Q: Which surface of the target, an NrdH-like glutaredoxin from an unclassified Caudoviricetes virus, does this nanobody cover?

Target: MGNTTLLSQPGCGSCVFVKRAFSEKNVPLEVVNIRVDAEAFGWMQERELKSTPVLIYEDGTFTQNTEEMYQYAEANKQ

Starting nanobody: QVQLQESGGGLVQAGGSLRLSCAASGYSSVLDLMGWYRQAPGKEREFVAAIDRDGDTDYADSVKGRFTISRDNAKNTVYLQMNSLKPEDTAVYYCAALDFRGGVKMYWGQGTQVTVSS

This is the structural model for those sequences.
Amino acid sequence: MGNTTLLSQPGCGSCVFVKRAFSEKNVPLEVVNIRVDAEAFGWMQERELKSTPVLIYEDGTFTQNTEEMYQYAEANKQ
Amino acid sequence: QVQLQESGGGLVQAGGSLRLSCAASGYSSVLDLMGWYRQAPGKEREFVAAIDRDGDTDYADSVKGRFTISRDNAKNTVYLQMNSLKPEDTAVYYCAALDFRGGVKMYWGQGTQVTVSS
């Protein structure tokens, strides 16, 4: 059920921290590079989101707050 | 608890150099991912550089080629060598580390002021 998605891009240092947290806790995470994925980039533009990381949850809600992303990884650790 | 202590900030002329240090304590093993962020007045805190326990680095585009991050795993200390400094680099620089003991938590230092005058 790898249902969470991290919108990322090259040069996104905070994305590095988030990816490491999910990896350390063995939490599934789909990582999408917005520089090459037009649908993901469009998704951000529709919402006027200007920066990465963006974590999109299974229900389609999202956060740009990295502390929430860390809490999610801990809560869902495997 | 992890405690992070920055040092090395100060006032420097444009074109000059500074070296920041950040020592981690309260952790008995090598921290994996450590790095630096900075915050200028009226702006959001922004990423500068990160280094993992294997020495792999990442840099913000604005500092590539001018800043170098390094670490001493035996001391759990991370360094930021800042060369060719510009007035735009003026900020409070914060050390950051991820700690996985008892949960995923990002720790921050108290910050050290770097001021670059023209």

A: A mostly helical face of the target, running from Gly13 through Val16, Phe17 and Arg20 to Lys25, with Tyr70 alongside. Numbering is sequential along each chain, not an antibody scheme. Every structure and effect here is predicted, with each effect judged from the modelled interface and none measured.

Q: What does Asp52Ala + Val104Arg do to the nanobody? Asp52 in CDR2 forms a salt bridge with target Arg20, and Val104 in CDR3 rests on target Lys25 and Tyr70.

A: Computed binding goes down sharply, and no reliable pose emerges. The lost bridge or a positive charge beside Lys25 could be responsible.

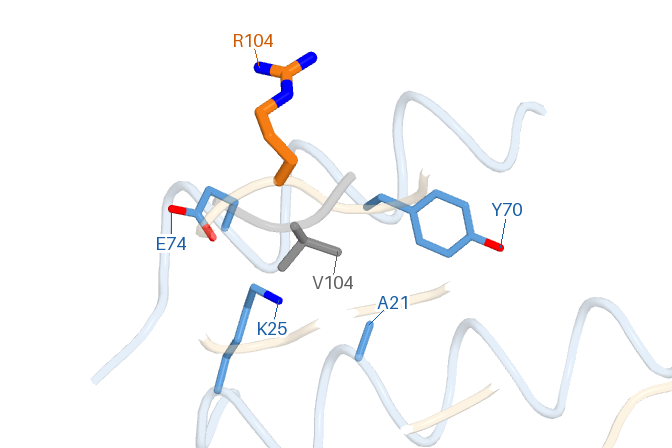
Val104Arg near target Ala21, Lys25, Tyr70 and Glu74, with the old side chain gray, the new one orange and target residues blue. Dashes in these pictures mark polar contacts in a single prediction; the text goes by what most predictions agree on, which may be fewer bonds.

Q: And Phe100His + Gly103His, both in CDR3? Phe100 lies against target Arg20, Ala21 and Glu24, while Gly103 grazes target Glu74.

A: Predicted affinity is lower, and the pose is uncertain. Histidine is more polar than phenylalanine and less flexible than glycine, so either change might unsettle the loop.

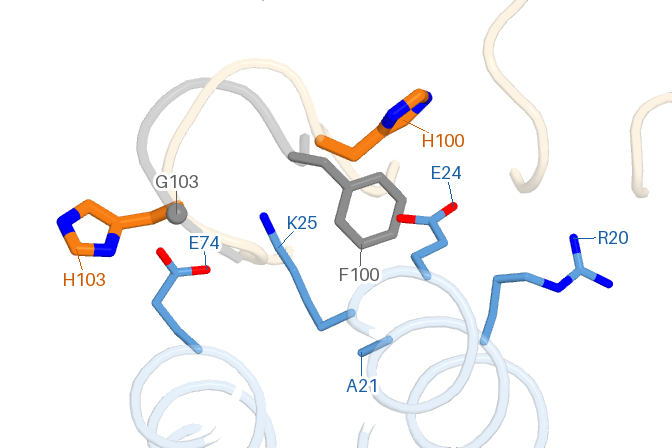
Phe100His + Gly103His near target Arg20, Ala21, Glu24, Lys25 and Glu74.

Q: What about Leu33Gln + Val104His? Leu33 in CDR1 sits on target Val16, Phe17 and Arg20, and Val104 on target Lys25 and Tyr70.

A: The pair is predicted to be very harmful, leaving no trustworthy complex. Both changes put polar groups where nonpolar ones packed, which probably costs hydrophobic contact.

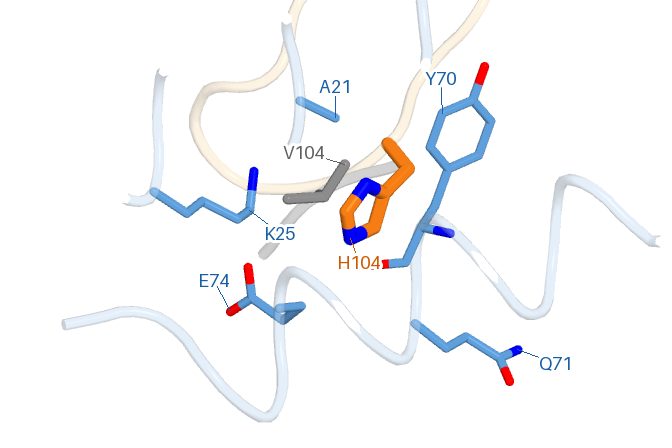
Val104His near target Lys25, Tyr70 and Glu74.

Q: How does Leu33Phe + Phe100Leu fare? These positions flank target Arg20, with Leu33 also reaching Val16 and Phe17.

A: The predicted effect is strongly negative, with no dependable pose. The swap keeps both positions hydrophobic, so shape presumably matters too.

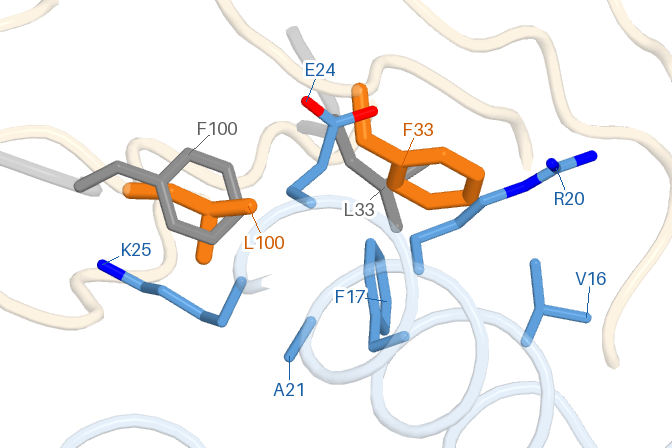
Leu33Phe + Phe100Leu near target Val16, Phe17, Arg20 and Glu24.

Q: Next is Leu33Asp + Asp52Asn + Phe100Trp. All the old residues touch target Arg20, Asp52 through its salt bridge.

A: This is expected to reduce affinity greatly, and the binder's placement is unresolved. A charge against target Val16 and Phe17, the lost bridge and a bulkier ring are all plausible causes.

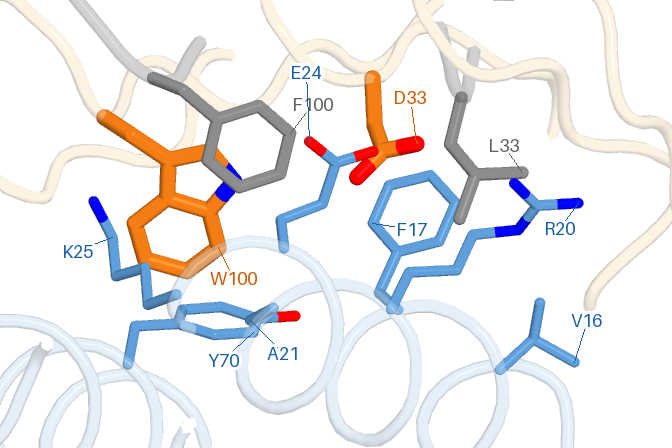
Leu33Asp + Phe100Trp near target Val16, Phe17, Arg20 and Glu24.

Q: What of Leu33Asp + Asp58Ala + Tyr59Phe? Leu33 covers target Val16, Phe17 and Arg20; in CDR2, Asp58 brushes Val16 and Tyr59 makes no lasting contact.

A: Computed binding goes down, again without a settled pose. Leu33Asp is the likeliest cause, since burying a carboxylate is costly, though it is not tested alone.

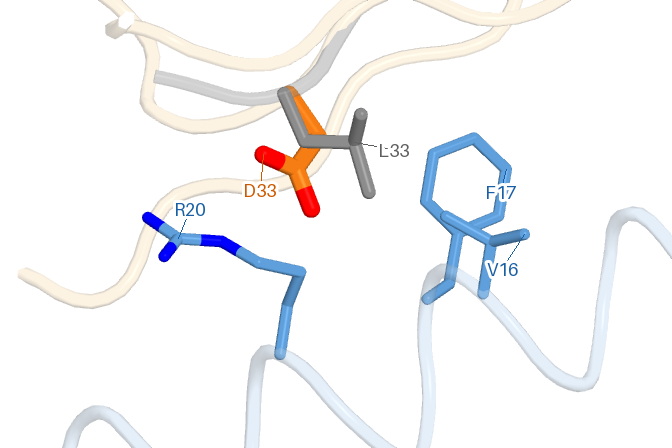
Leu33Asp near target Val16, Phe17 and Arg20.

Q: And Arg101Glu? This CDR3 arginine has no stable contact with the target.

A: Predicted affinity is higher, making this the running best. Glu101 makes no stable contact either, so contacts don't explain the gain. Longer-range attraction to target Arg20 and Lys25 is one possibility.

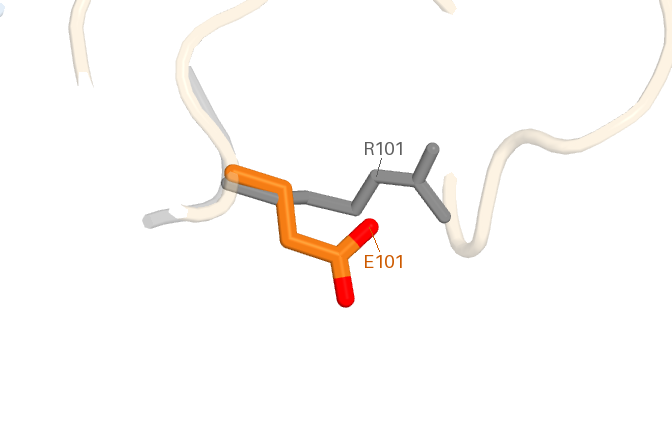
Arg101Glu, with no target residue close enough to be drawn.

Q: With Glu101 kept, what does Leu33Phe do alone, replacing the leucine on target Val16, Phe17 and Arg20?

A: It is predicted to be very harmful, and no convincing pose remains. A rigid ring probably fits this spot poorly, which could also account for the result of Leu33Phe + Phe100Leu.

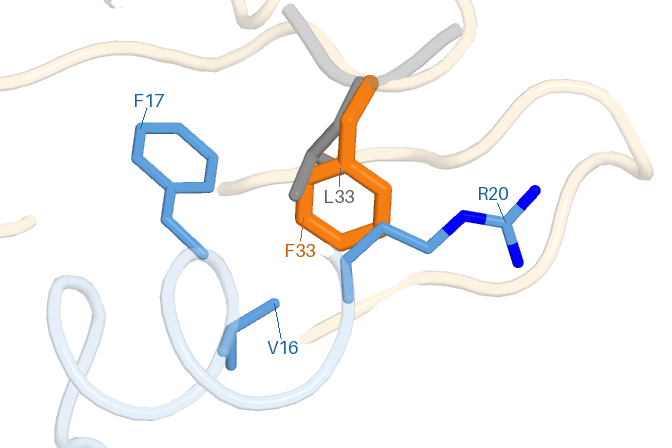
Leu33Phe near target Val16, Phe17 and Arg20.

Q: How about Val104Asp + Met106Phe? Val104 now touches target Lys25, Tyr70 and Glu74, and Met106 in CDR3 lies on target Phe17 and Tyr70.

A: Predicted affinity is far lower, with the pose in doubt. Aspartate may be repelled by Glu74 and suit Tyr70 poorly, but its effect cannot be separated from that of Phe106.

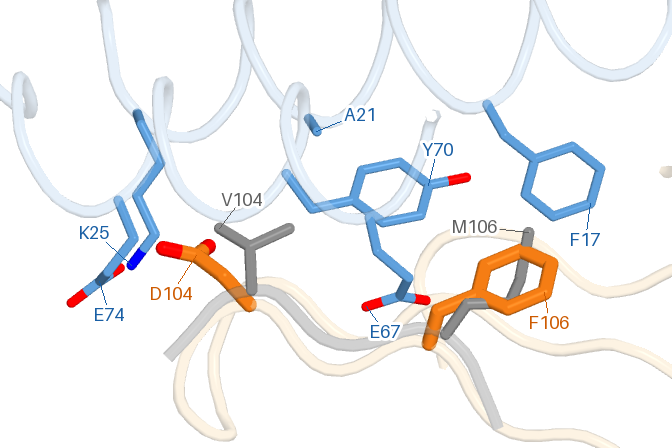
Val104Asp + Met106Phe, overlaid on the earlier design's pose, near target Phe17, Lys25, Tyr70 and Glu74.

Q: And Leu33Trp + Gly103Lys + Val104Gln? Leu33 meets target Val16, Phe17 and Arg20, Gly103 skims Glu74, and Val104 meets Lys25, Tyr70 and Glu74.

A: Computed binding goes down steeply, with no credible arrangement. Tryptophan may crowd position 33, as phenylalanine seems to, and the other changes could add to the loss.

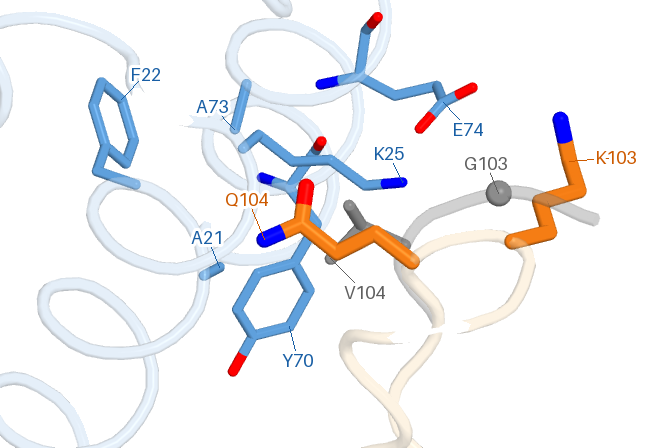
Gly103Lys + Val104Gln, overlaid on the earlier design's pose, near target Lys25, Tyr70 and Glu74.

Q: What does Phe100Trp do by itself? Phe100 here spans target Arg20, Ala21, Glu24 and Lys25.

A: It is expected to reduce affinity greatly, and the pose becomes unreliable. The larger ring is probably too bulky against this helix.

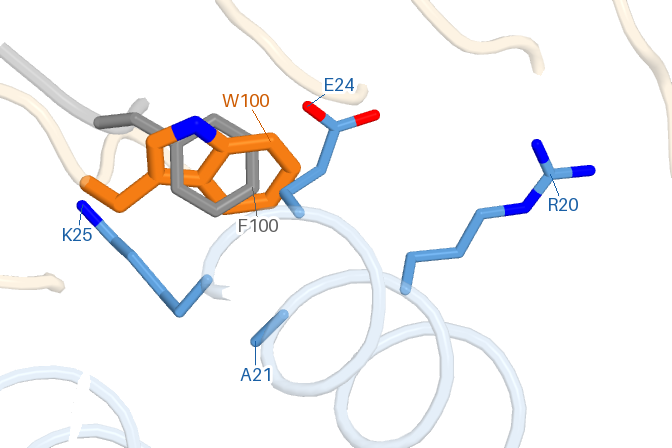
Phe100Trp near target Arg20, Ala21, Glu24 and Lys25.

Q: What about Asp58Phe + Phe100Lys? Asp58 only just reaches target Val16, and Phe100 covers that same stretch from Arg20 to Lys25.

A: The predicted effect is negative. Phe58 settles on Val16, but Lys100 keeps only Glu24. Binder Val104 gains contact with target Ala21 and a backbone hydrogen bond to Glu74. Lysine may sit badly between the target's positive Arg20 and Lys25, although either change could be responsible.

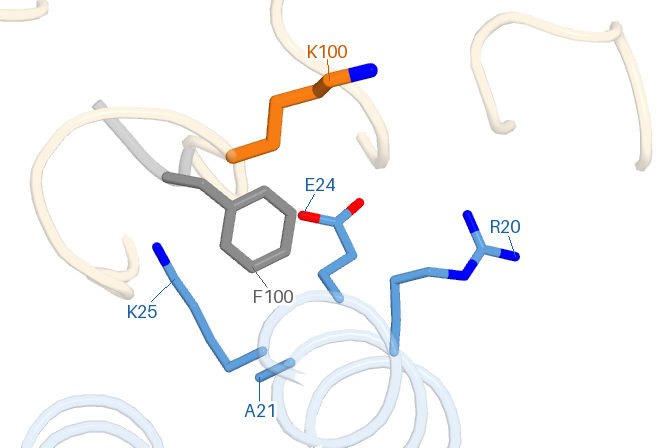
Phe100Lys near target Arg20, Ala21, Glu24 and Lys25.

Q: And Asp32Tyr? Asp32 in CDR1 presses against target Arg20 and forms a salt bridge with it, but lies near the like-charged Glu24.

A: Predicted affinity is lower. Tyr32 touches and hydrogen-bonds to Arg20, but binder Leu33 loses Arg20, and binder Leu98 loses Arg20 and Ala21. The ring seems to disturb its neighbours' packing.

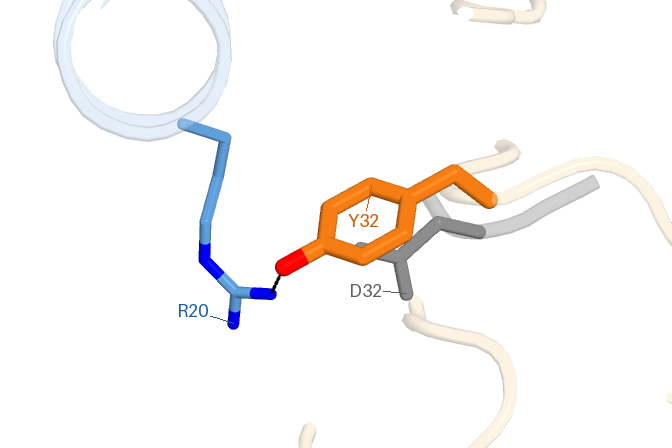
Asp32Tyr beside target Arg20.

Q: How does Leu33Met + Asp52Pro + Met106Phe fare? Leu33 sits on target Val16, Phe17 and Arg20, Asp52 pairs with Arg20, and Met106 contacts Phe17 and Tyr70.

A: The combination is predicted to be helpful and becomes the running best. Met33 and Phe106 keep their predecessors' partners, while Pro52 only grazes Arg20, so that salt bridge is dispensable here. Flexible methionine may fit where rings do not, and Phe106 may suit its aromatic neighbours, but no change can be credited alone. This also points to Val104Asp as the likelier problem in its earlier pairing with Met106Phe.

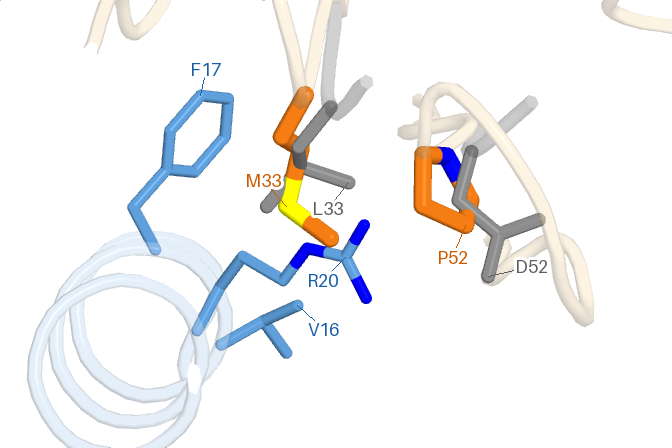
Leu33Met + Asp52Pro near target Val16, Phe17 and Arg20.

Q: On that background, what does Asp32Ser + Phe100Ala do? Asp32 bridges to target Arg20 close to Glu24, and Phe100 lies on Arg20, Ala21 and Glu24.

A: Computed binding goes up, and both changes join the running best. Ser32 hydrogen-bonds to Arg20 and Glu24, while Ala100 touches Glu24 and makes a backbone hydrogen bond to Lys25. Binder Arg53 gains a salt bridge with Glu24, and framework Tyr37 gains contact with target Gly13 but loses a hydrogen bond to Ser14. Together, less bulk and less negative charge probably open Glu24 to better partners.

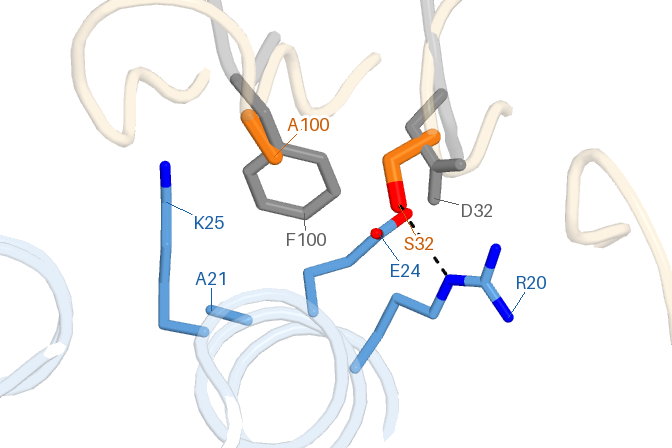
Asp32Ser + Phe100Ala near target Arg20, Ala21, Glu24 and Lys25.

Q: And Ala50Gly + Asp54Arg + Ala96Val? Ala50 rests on target Phe17, Ala96 barely reaches it, and Asp54 holds target Arg20 by a salt bridge and a backbone hydrogen bond.

A: The predicted effect is strongly negative, with no secure pose. Arg54 would plausibly repel Arg20, though altered packing around Phe17 may contribute.

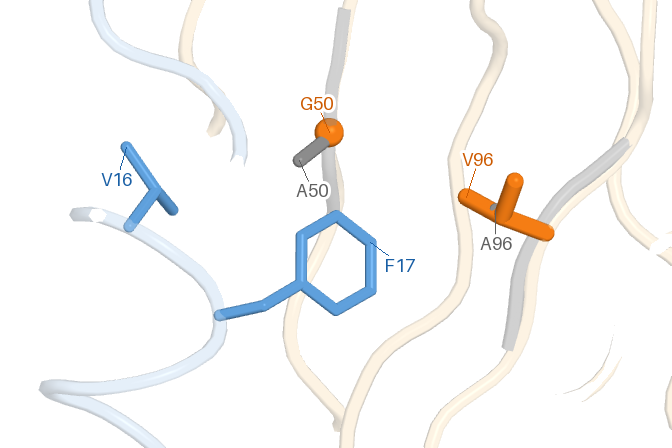
Ala50Gly + Ala96Val, overlaid on the earlier design's pose, near target Val16 and Phe17.

Q: Which design is best overall?

A: The one with Asp32Ser + Leu33Met + Asp52Pro + Phe100Ala + Arg101Glu + Met106Phe. Its predicted affinity is far higher than the starting nanobody's, and its interface is modelled with confidence.

Final sequence: QVQLQESGGGLVQAGGSLRLSCAASGYSSVLSMMGWYRQAPGKEREFVAAIPRDGDTDYADSVKGRFTISRDNAKNTVYLQMNSLKPEDTAVYYCAALDAEGGVKFYWGQGTQVTVSS

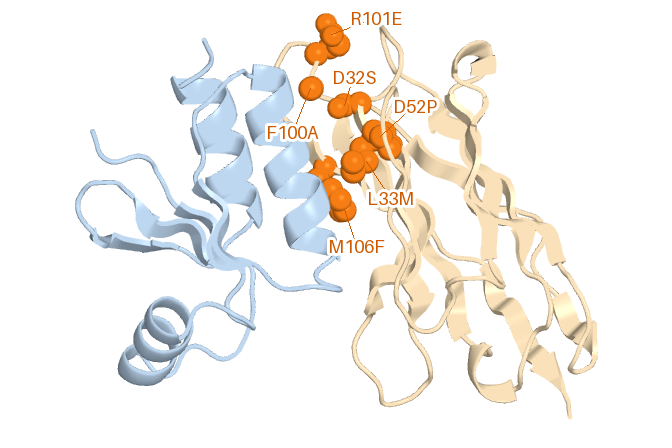
The final complex, with the target pale blue, the binder pale orange and side chains that differ from the start as orange spheres.

Q: What does this target want from a binder?

A: The predictions favor hydrophobic cover over target Val16, Phe17 and Tyr70, supplied by binder Met33, Ala50, Leu98, Val104 and Phe106, with framework Tyr37 and Phe47 against target Gly13. Position 33 does best with a nonpolar, nonaromatic side chain. Around the target's charged residues, they favor Asp54 paired with Arg20, Arg53 paired with Glu24, and small residues at 32 and 100, which are tested only together. Glutamate is preferred to arginine at 101, despite making no stable contact.

They disfavor phenylalanine at 33, tyrosine at 32 and tryptophan at 100. Polar or charged residues at 33 or 104, and arginine at 54, also look best avoided, though that evidence comes only from combined changes.